Designing a nanobody against the toxin RelE

The target is the bacterial addiction module toxin RelE: MYSVLYTREAKESIGRLSLKKKRQIKAAVERIACNPAIGKYLTGDLKGLLSYRSGDYRIIYRIYHKEITVIIVTVAHRKDVYK

The starting nanobody, numbered sequentially rather than by an antibody scheme, is: QVQLQESGGGLVQAGGSLRLSCAASGTTLRIRFMGWYRQAPGKEREFVATIFEDGETLYADSVKGRFTISRDNAKNTVYLQMNSLKPEDTAVYYCAVAVFRDDDWFATPAYWGQGTQVTVSS

Predicted structure:
């Protein structure tokens, strides 16, 4: 399994969540740690990052294959679709 | 601090079976999940299977239906039953465990074994 590290932004975003949502995000992070390839590669300004959906949230992360490490960059609520 | 010892590798003909074992020692920490990975020459290490503390399992698509992961919590040991082996299963198989840390619930550090060779001949 990959080691998991969190940015300050990710820790703060997770810390604002209810206990139920924190448990949901932790379970999703464990899935990513087991197999980081389950996320979708992002494009554009976020190229090199992956996104994994957990309910109403996206987990944005980076894989460092040489170090066998995943860095959780942020956890964000899915944005509303603009008009 | 955590020591992992894999065993059960070897040479087998295609269609055969092997059972890998991995014993974890040197920790009183709660083992969160245990799993198997493999690496063929010139390729990146890839996920094979994991088993969680509650017994839930995950498998790579390439091994589903052929491989079975199981766990003996009393012995801190994980097993991989490999059936219907194919030449493309040839790799070094690594055991990995993740432990629970009370002082940082964000981190789940992982430990790795030294690997055991599995060779499947045609």
């Amino acid at each position: 399994m990959y080691s998991v590290l969190y940015t300050r932004e990710a820790k703060e975003s997770i810390g604002r969540l209810s206990l139920k949502k924190k448990r949901q995000i932790k379970a999703a992070v464990e899935r990513i740690a087991c197999n980081p390839a389950i996320g979708k590669y992002l494009t554009g300004d976020l190229k090199g990052l992956l996104s994994y959906r957990s309910g109403d949230y996206r987990i944005i992360y980076r894989i460092y294959h040489k170090e066998i490490t995943v860095i959780i960059v942020t956890v964000a609520h899915r944005k509303d679709v603009y008009k | 601090q955590v020591q992992l010892q894999e065993s059960g590798g070897g040479l087998v003909q295609a269609g055969g079976s092997l059972r890998l074992s991995c014993a974890a020692s040197g920790t009183t920490l709660r083992i969160r999940f245990m799993g198997w990975y493999r690496q063929a020459p010139g390729k990146e290490r890839e996920f094979v299977a994991t088993i969680f503390e509650d017994g839930e399992t995950l498998y790579a698509d390439s091994v589903k239906g052929r491989f079975t992961i199981s766990r003996d919590n009393a012995k801190n040991t994980v097993y991989l039953q490999m059936n219907s082996l194919k030449p493309e299963d040839t790799a070094v198989y690594y055991c990995a465990v993740a432990v629970f840390r009370d002082d940082d619930w964000f981190a789940t550090p992982a430990y790795w074994g030294q690997g055991t060779q599995v060779t499947v001949s045609s």

No experiment backs the structures or binding outcomes here; all are computed predictions.

The nanobody's F52, in CDR2, rests against R31 and C34 on a target helix. What happens when F52Y adds a hydroxyl to its ring?

Prediction: The mutation is predicted to diminish binding, and the mutant cannot be placed reliably on the target. There may be no room for a polar tip here. The starting design remains the current lead.

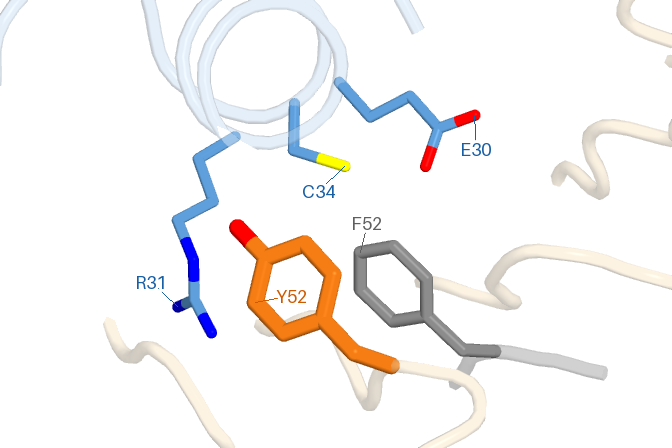
F52Y beside target E30, R31 and C34, with the old side chain gray, the new one orange and target residues blue. The close-ups each come from a single predicted structure, whose polar contacts are dashed; only those that persist from model to model count as bonds in the text.

In CDR3, F106 nestles against target Y6, K11 and I14. How does the smaller valine of F106V fare?

Prediction: Predicted binding is greatly reduced, with no dependable binding arrangement. Valine probably cannot span this patch between strand and helix as a ring does. F106 stays.

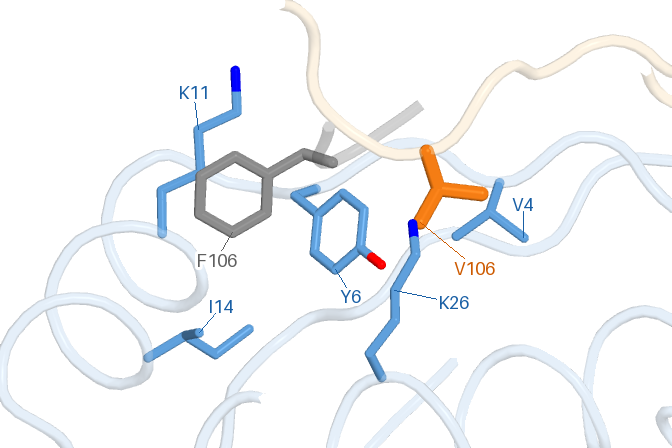
F106V laid onto the earlier design's pose, with target V4, Y6, K11, I14 and K26.

P109, also in CDR3, has no consistent contact with the target. What does P109I do?

Prediction: It is predicted to boost binding and becomes the current lead. I109 only grazes target S3, but the nanobody's A110 and F33 gain contacts with target Y2 and A33, respectively, while F106 loses K11. Removing proline's constraint may let the loop settle along the target strand.

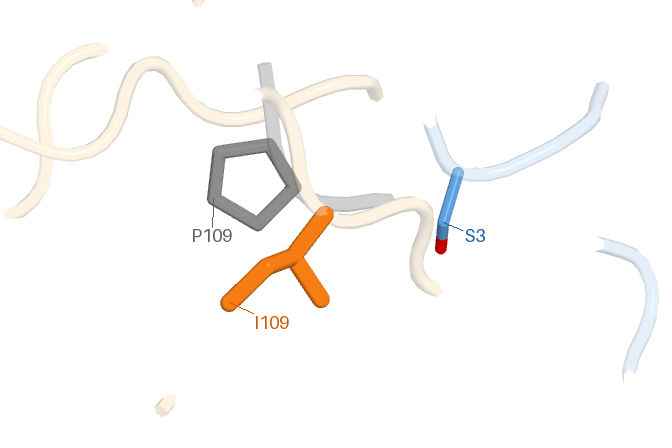
P109I near target S3.

F100 is another CDR3 residue without a lasting partner. What follows from giving it a hydroxyl with F100Y?

Prediction: Predicted binding is improved, and the mutation is kept. Y100 hydrogen-bonds to target K26, although the nanobody's E56 loses its salt bridge to R31. The hydroxyl likely gives the ring a foothold on this charged helix face.

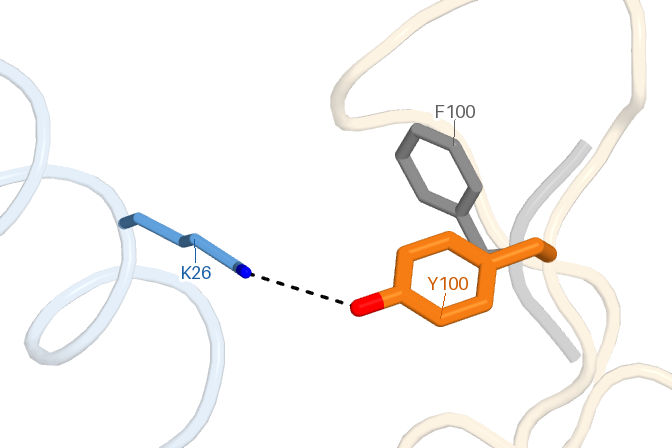
F100Y near target K26.

T108 in CDR3 forms a backbone-to-backbone hydrogen bond with V4 on the target strand. How does T108L compare?

Prediction: This mutation is predicted to boost binding and joins the current lead. Leucine keeps the backbone bond and adds side-chain contact with V4, a hydrophobic match that plausibly explains the gain. The nanobody's E56 regains its salt bridge, while D104 loses one with target K11.

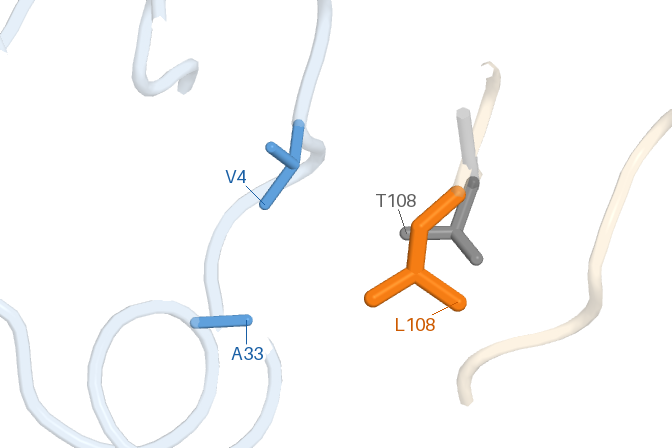
T108L with target V4 and A33.

CDR3's A110 lies against target M1 and Y2, and its backbone hydrogen-bonds to S3. What is the effect of A110F?

Prediction: A large reduction in binding is predicted, so alanine stays. F110 touches only M1, and the nanobody's L108 loses its hold on V4, backbone bond included. The ring appears to wedge the loop away from the strand.

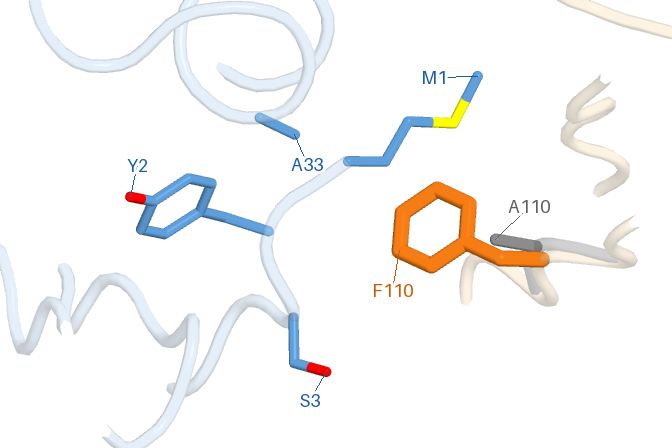
A110F with target M1, Y2, S3 and A33, the old binder laid onto the new pose.

The nanobody's L108 meets target V4 through both backbone and side chain. What about the aromatic ring of L108Y?

Prediction: Predicted binding is sharply reduced, and leucine is retained. Y108 keeps V4 and reaches target A33, but framework residue F47 loses target C34 and N35. The larger side chain may shift the nanobody, gaining local contact at a cost elsewhere.

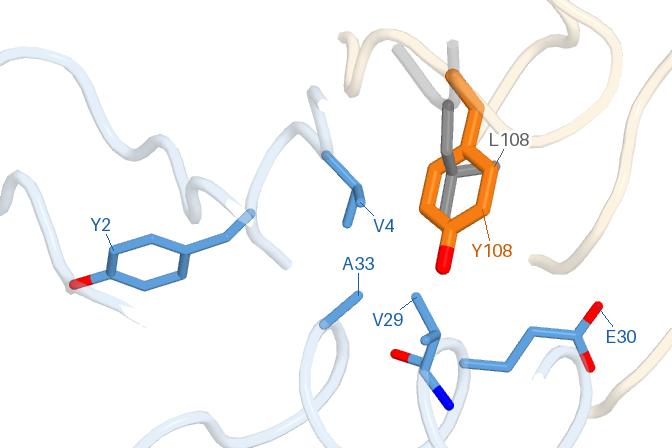
L108Y among target Y2, V4, V29, E30 and A33.

L58 in CDR2 leans on target R31 and C34. Where does L58Y leave the design?

Prediction: Predicted binding is essentially unchanged, and the current lead stands. Y58 keeps R31 but not C34, and the nanobody's E56 loses its salt bridge. The contacts do not explain why these losses cost so little.

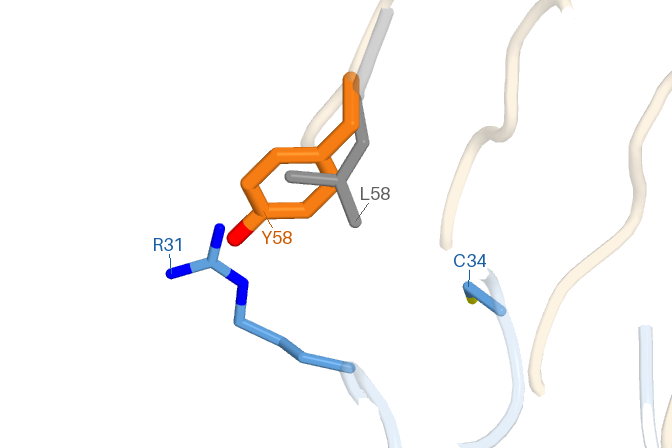
L58Y beside target R31 and C34.

The nanobody's I109 just brushes target S3. What does a positive charge do here, in I109K?

Prediction: The mutation makes little difference to predicted binding and is not adopted. Lysine likewise only skims S3. With such different side chains performing alike, the earlier gain probably came from removing proline.

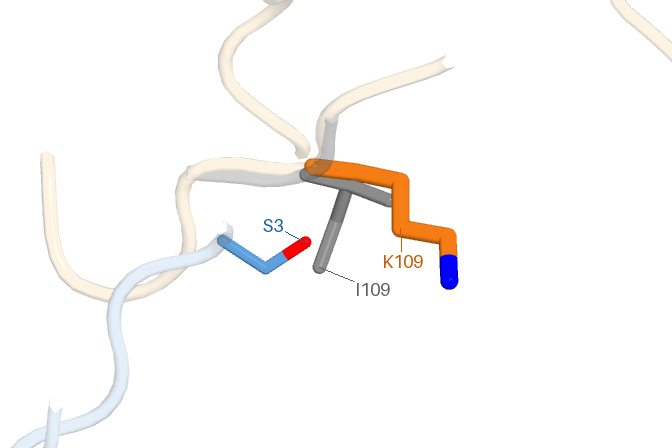
I109K near target S3.

In the current lead, Y100 lies along target K26 and hydrogen-bonds to E30. How does Y100D fare?

Prediction: It is predicted to diminish binding, so tyrosine stays. D100 forms a salt bridge with K26 but gives up the ring contact and the bond to E30. One charge pair seems a poor trade, perhaps especially with negative E30 nearby.

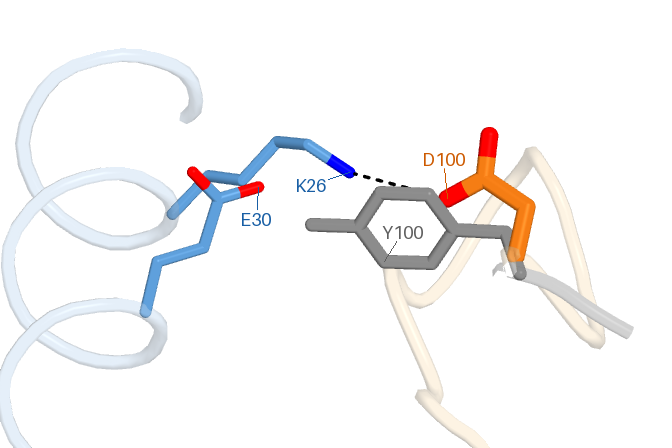
Y100D with target K26 and E30.

Back at the nanobody's A110, which adjoins target M1, Y2 and S3, what does A110S bring?

Prediction: Predicted binding holds about steady, and alanine remains. Serine preserves the backbone bond to S3 and adds hydrogen bonds to M1 and S3, but loses Y2. It seems small enough to fit, though its new bonds may merely replace bonds to water.

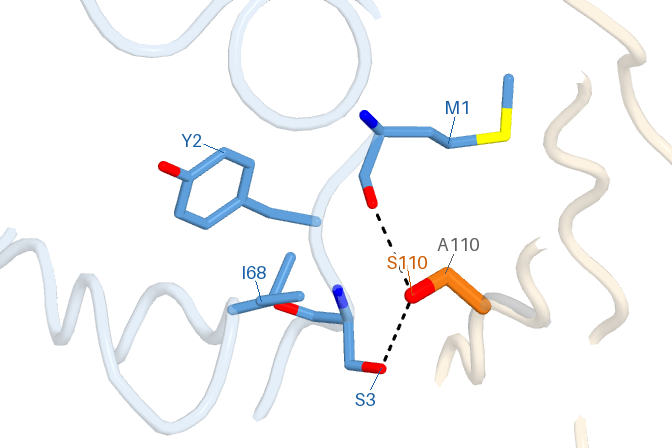
A110S among target M1, Y2, S3 and I68.

Can another polar ring, introduced by Y100H, take over the nanobody's Y100 contacts with target K26 and E30?

Prediction: Predicted binding is reduced, and the mutant is set aside. Histidine scarcely reaches K26 and makes no bond to E30. Tyrosine's length and hydroxyl together probably explain its advantage over phenylalanine, aspartate and histidine.

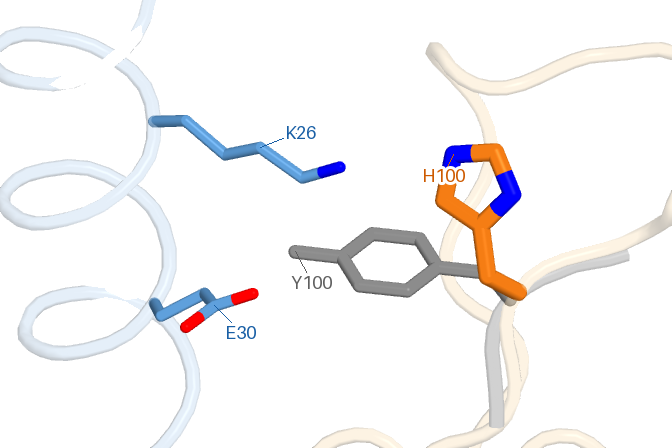
Y100H near target K26 and E30.

A110M puts a long, flexible side chain where the nanobody's alanine meets target M1, Y2 and S3. What is the result?

Prediction: It is predicted to diminish binding severely, and no trustworthy complex emerges. Taken with phenylalanine and serine, this suggests a tight size limit that flexibility cannot overcome. A110 stays.

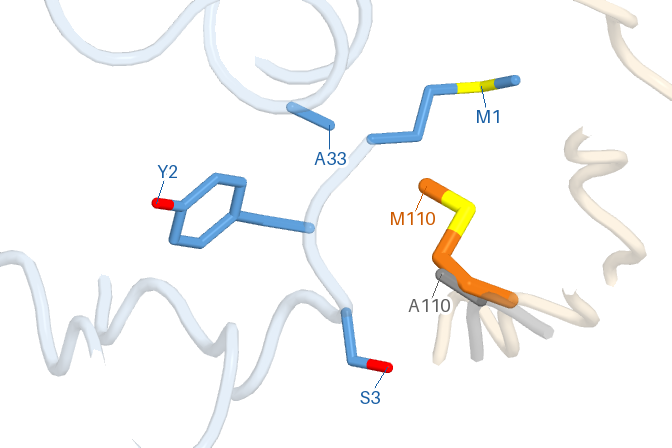
A110M with target M1, Y2, S3 and A33.

L108R replaces the nanobody leucine that sits against target V4. How does arginine do there?

Prediction: Predicted binding is far weaker, and the mutant's placement is uncertain. A long, charged group likely suits this spot poorly, whereas leucine offers more nonpolar surface than threonine without tyrosine's bulk. L108 is retained.

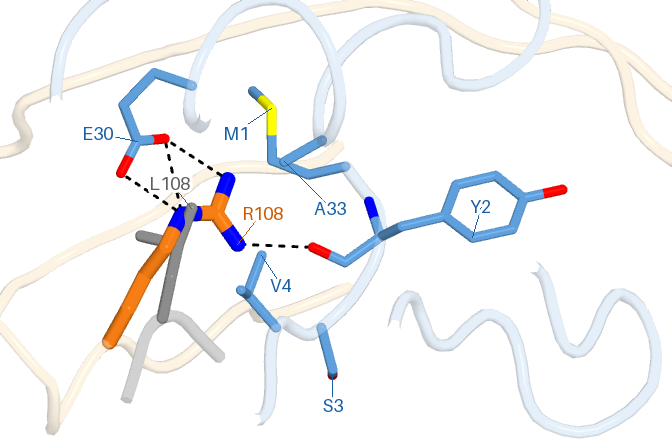
L108R among target M1, Y2, S3, V4, E30 and A33.

V97, near the start of CDR3, has only glancing contact with target M1. What comes of the similarly shaped but polar V97T?

Prediction: Predicted binding is improved, making this the current lead. T97 is just as marginal to M1. The nanobody's A110 gains side-to-side contact with target S3 and F52 touches R31, while several other contacts lapse. These shifts offer no clear explanation.

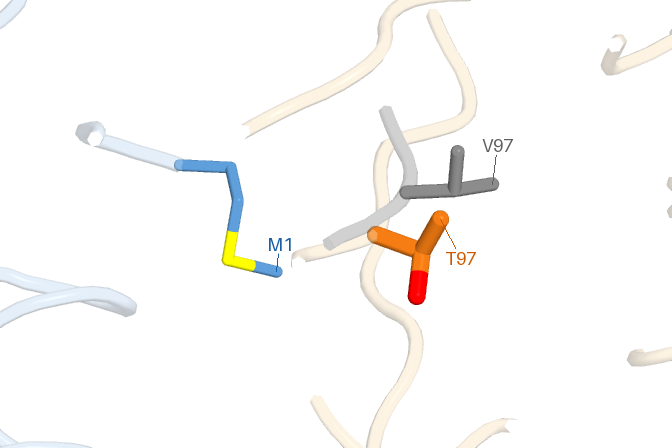
V97T near target M1.

F33 in CDR1 presses against target M1, E30 and C34. What happens when F33I exchanges its ring for a branched chain?

Prediction: The mutation is predicted to boost binding and is carried forward. Isoleucine keeps the same partners, and the nanobody's F47 and L58 regain C34 while R32 closes on E30, though F52 loses R31. A smaller hydrophobic residue may let its neighbors sit closer to the helix.

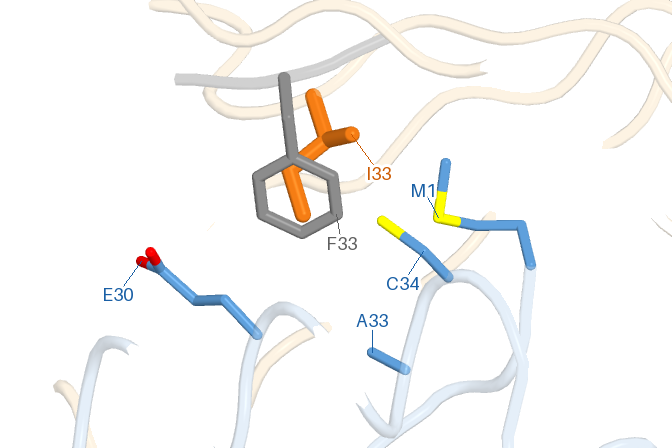
F33I with target M1, E30, A33 and C34.

The nanobody's F106 covers target Y6, K11 and I14. How does F106Y compare?

Prediction: Predicted binding is about the same, so phenylalanine stays. Tyrosine touches the same residues. Given the valine result, the ring appears to be what matters, with the hydroxyl merely tolerated.

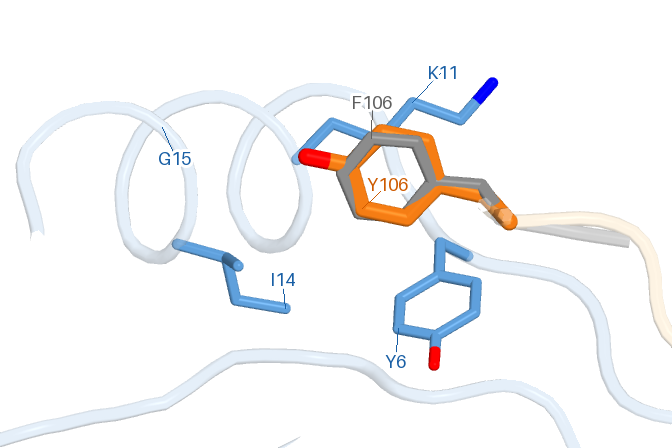
F106Y with target Y6, K11, I14 and G15.

A96, at the base of CDR3, sits against target M1. What does the larger side chain of A96V do?

Prediction: The change is predicted to diminish binding and is dropped. Valine still touches M1 and finds no new partner. Crowding around that methionine is possible, though the contacts do not show a cause.

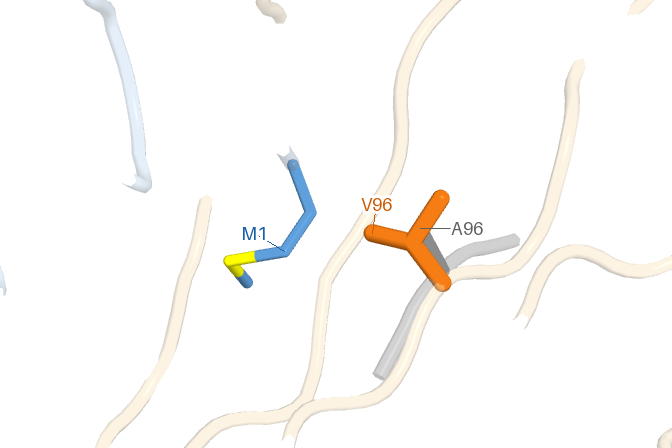
A96V beside target M1.

The best design overall carries F33I+V97T+F100Y+T108L+P109I. It has a confidently modelled interface and is predicted to bind far better than the starting nanobody.

Its sequence is: QVQLQESGGGLVQAGGSLRLSCAASGTTLRIRIMGWYRQAPGKEREFVATIFEDGETLYADSVKGRFTISRDNAKNTVYLQMNSLKPEDTAVYYCATAVYRDDDWFALIAYWGQGTQVTVSS

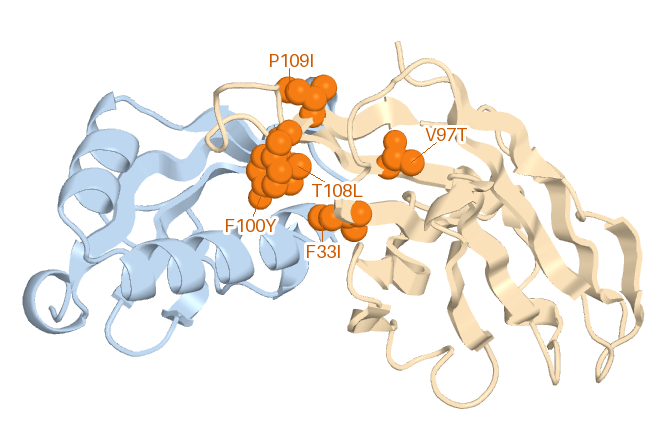
The final complex, with the target pale blue, the nanobody pale orange and side chains that differ from the start as orange spheres.

The predictions favor a binder that surrounds RelE's M1 and follows the strand beyond it. The nanobody's I33, Y37, A96, A98, A110 and W112 enclose M1, while the backbones of L108 and A110 hydrogen-bond to target V4 and S3. Here the preferred side chains are isoleucine over phenylalanine at 33, alanine at 96, leucine at 108, and alanine or serine at 110. Threonine is favored at 97, and either isoleucine or lysine serves in place of proline at 109.

On the target's helices, the predictions favor tyrosine at nanobody position 100 for K26 and E30, an aromatic ring at 106 for Y6, K11 and I14, and phenylalanine at 52 beside C34. The nanobody's W105 also covers I14 and K26, and R32 and E56 pair with target E30 and R31, though these were never varied. The changes to avoid are bulk at 110, tyrosine or arginine at 108, valine at 96 or 106, aspartate or histidine at 100, and a hydroxyl on the ring at 52.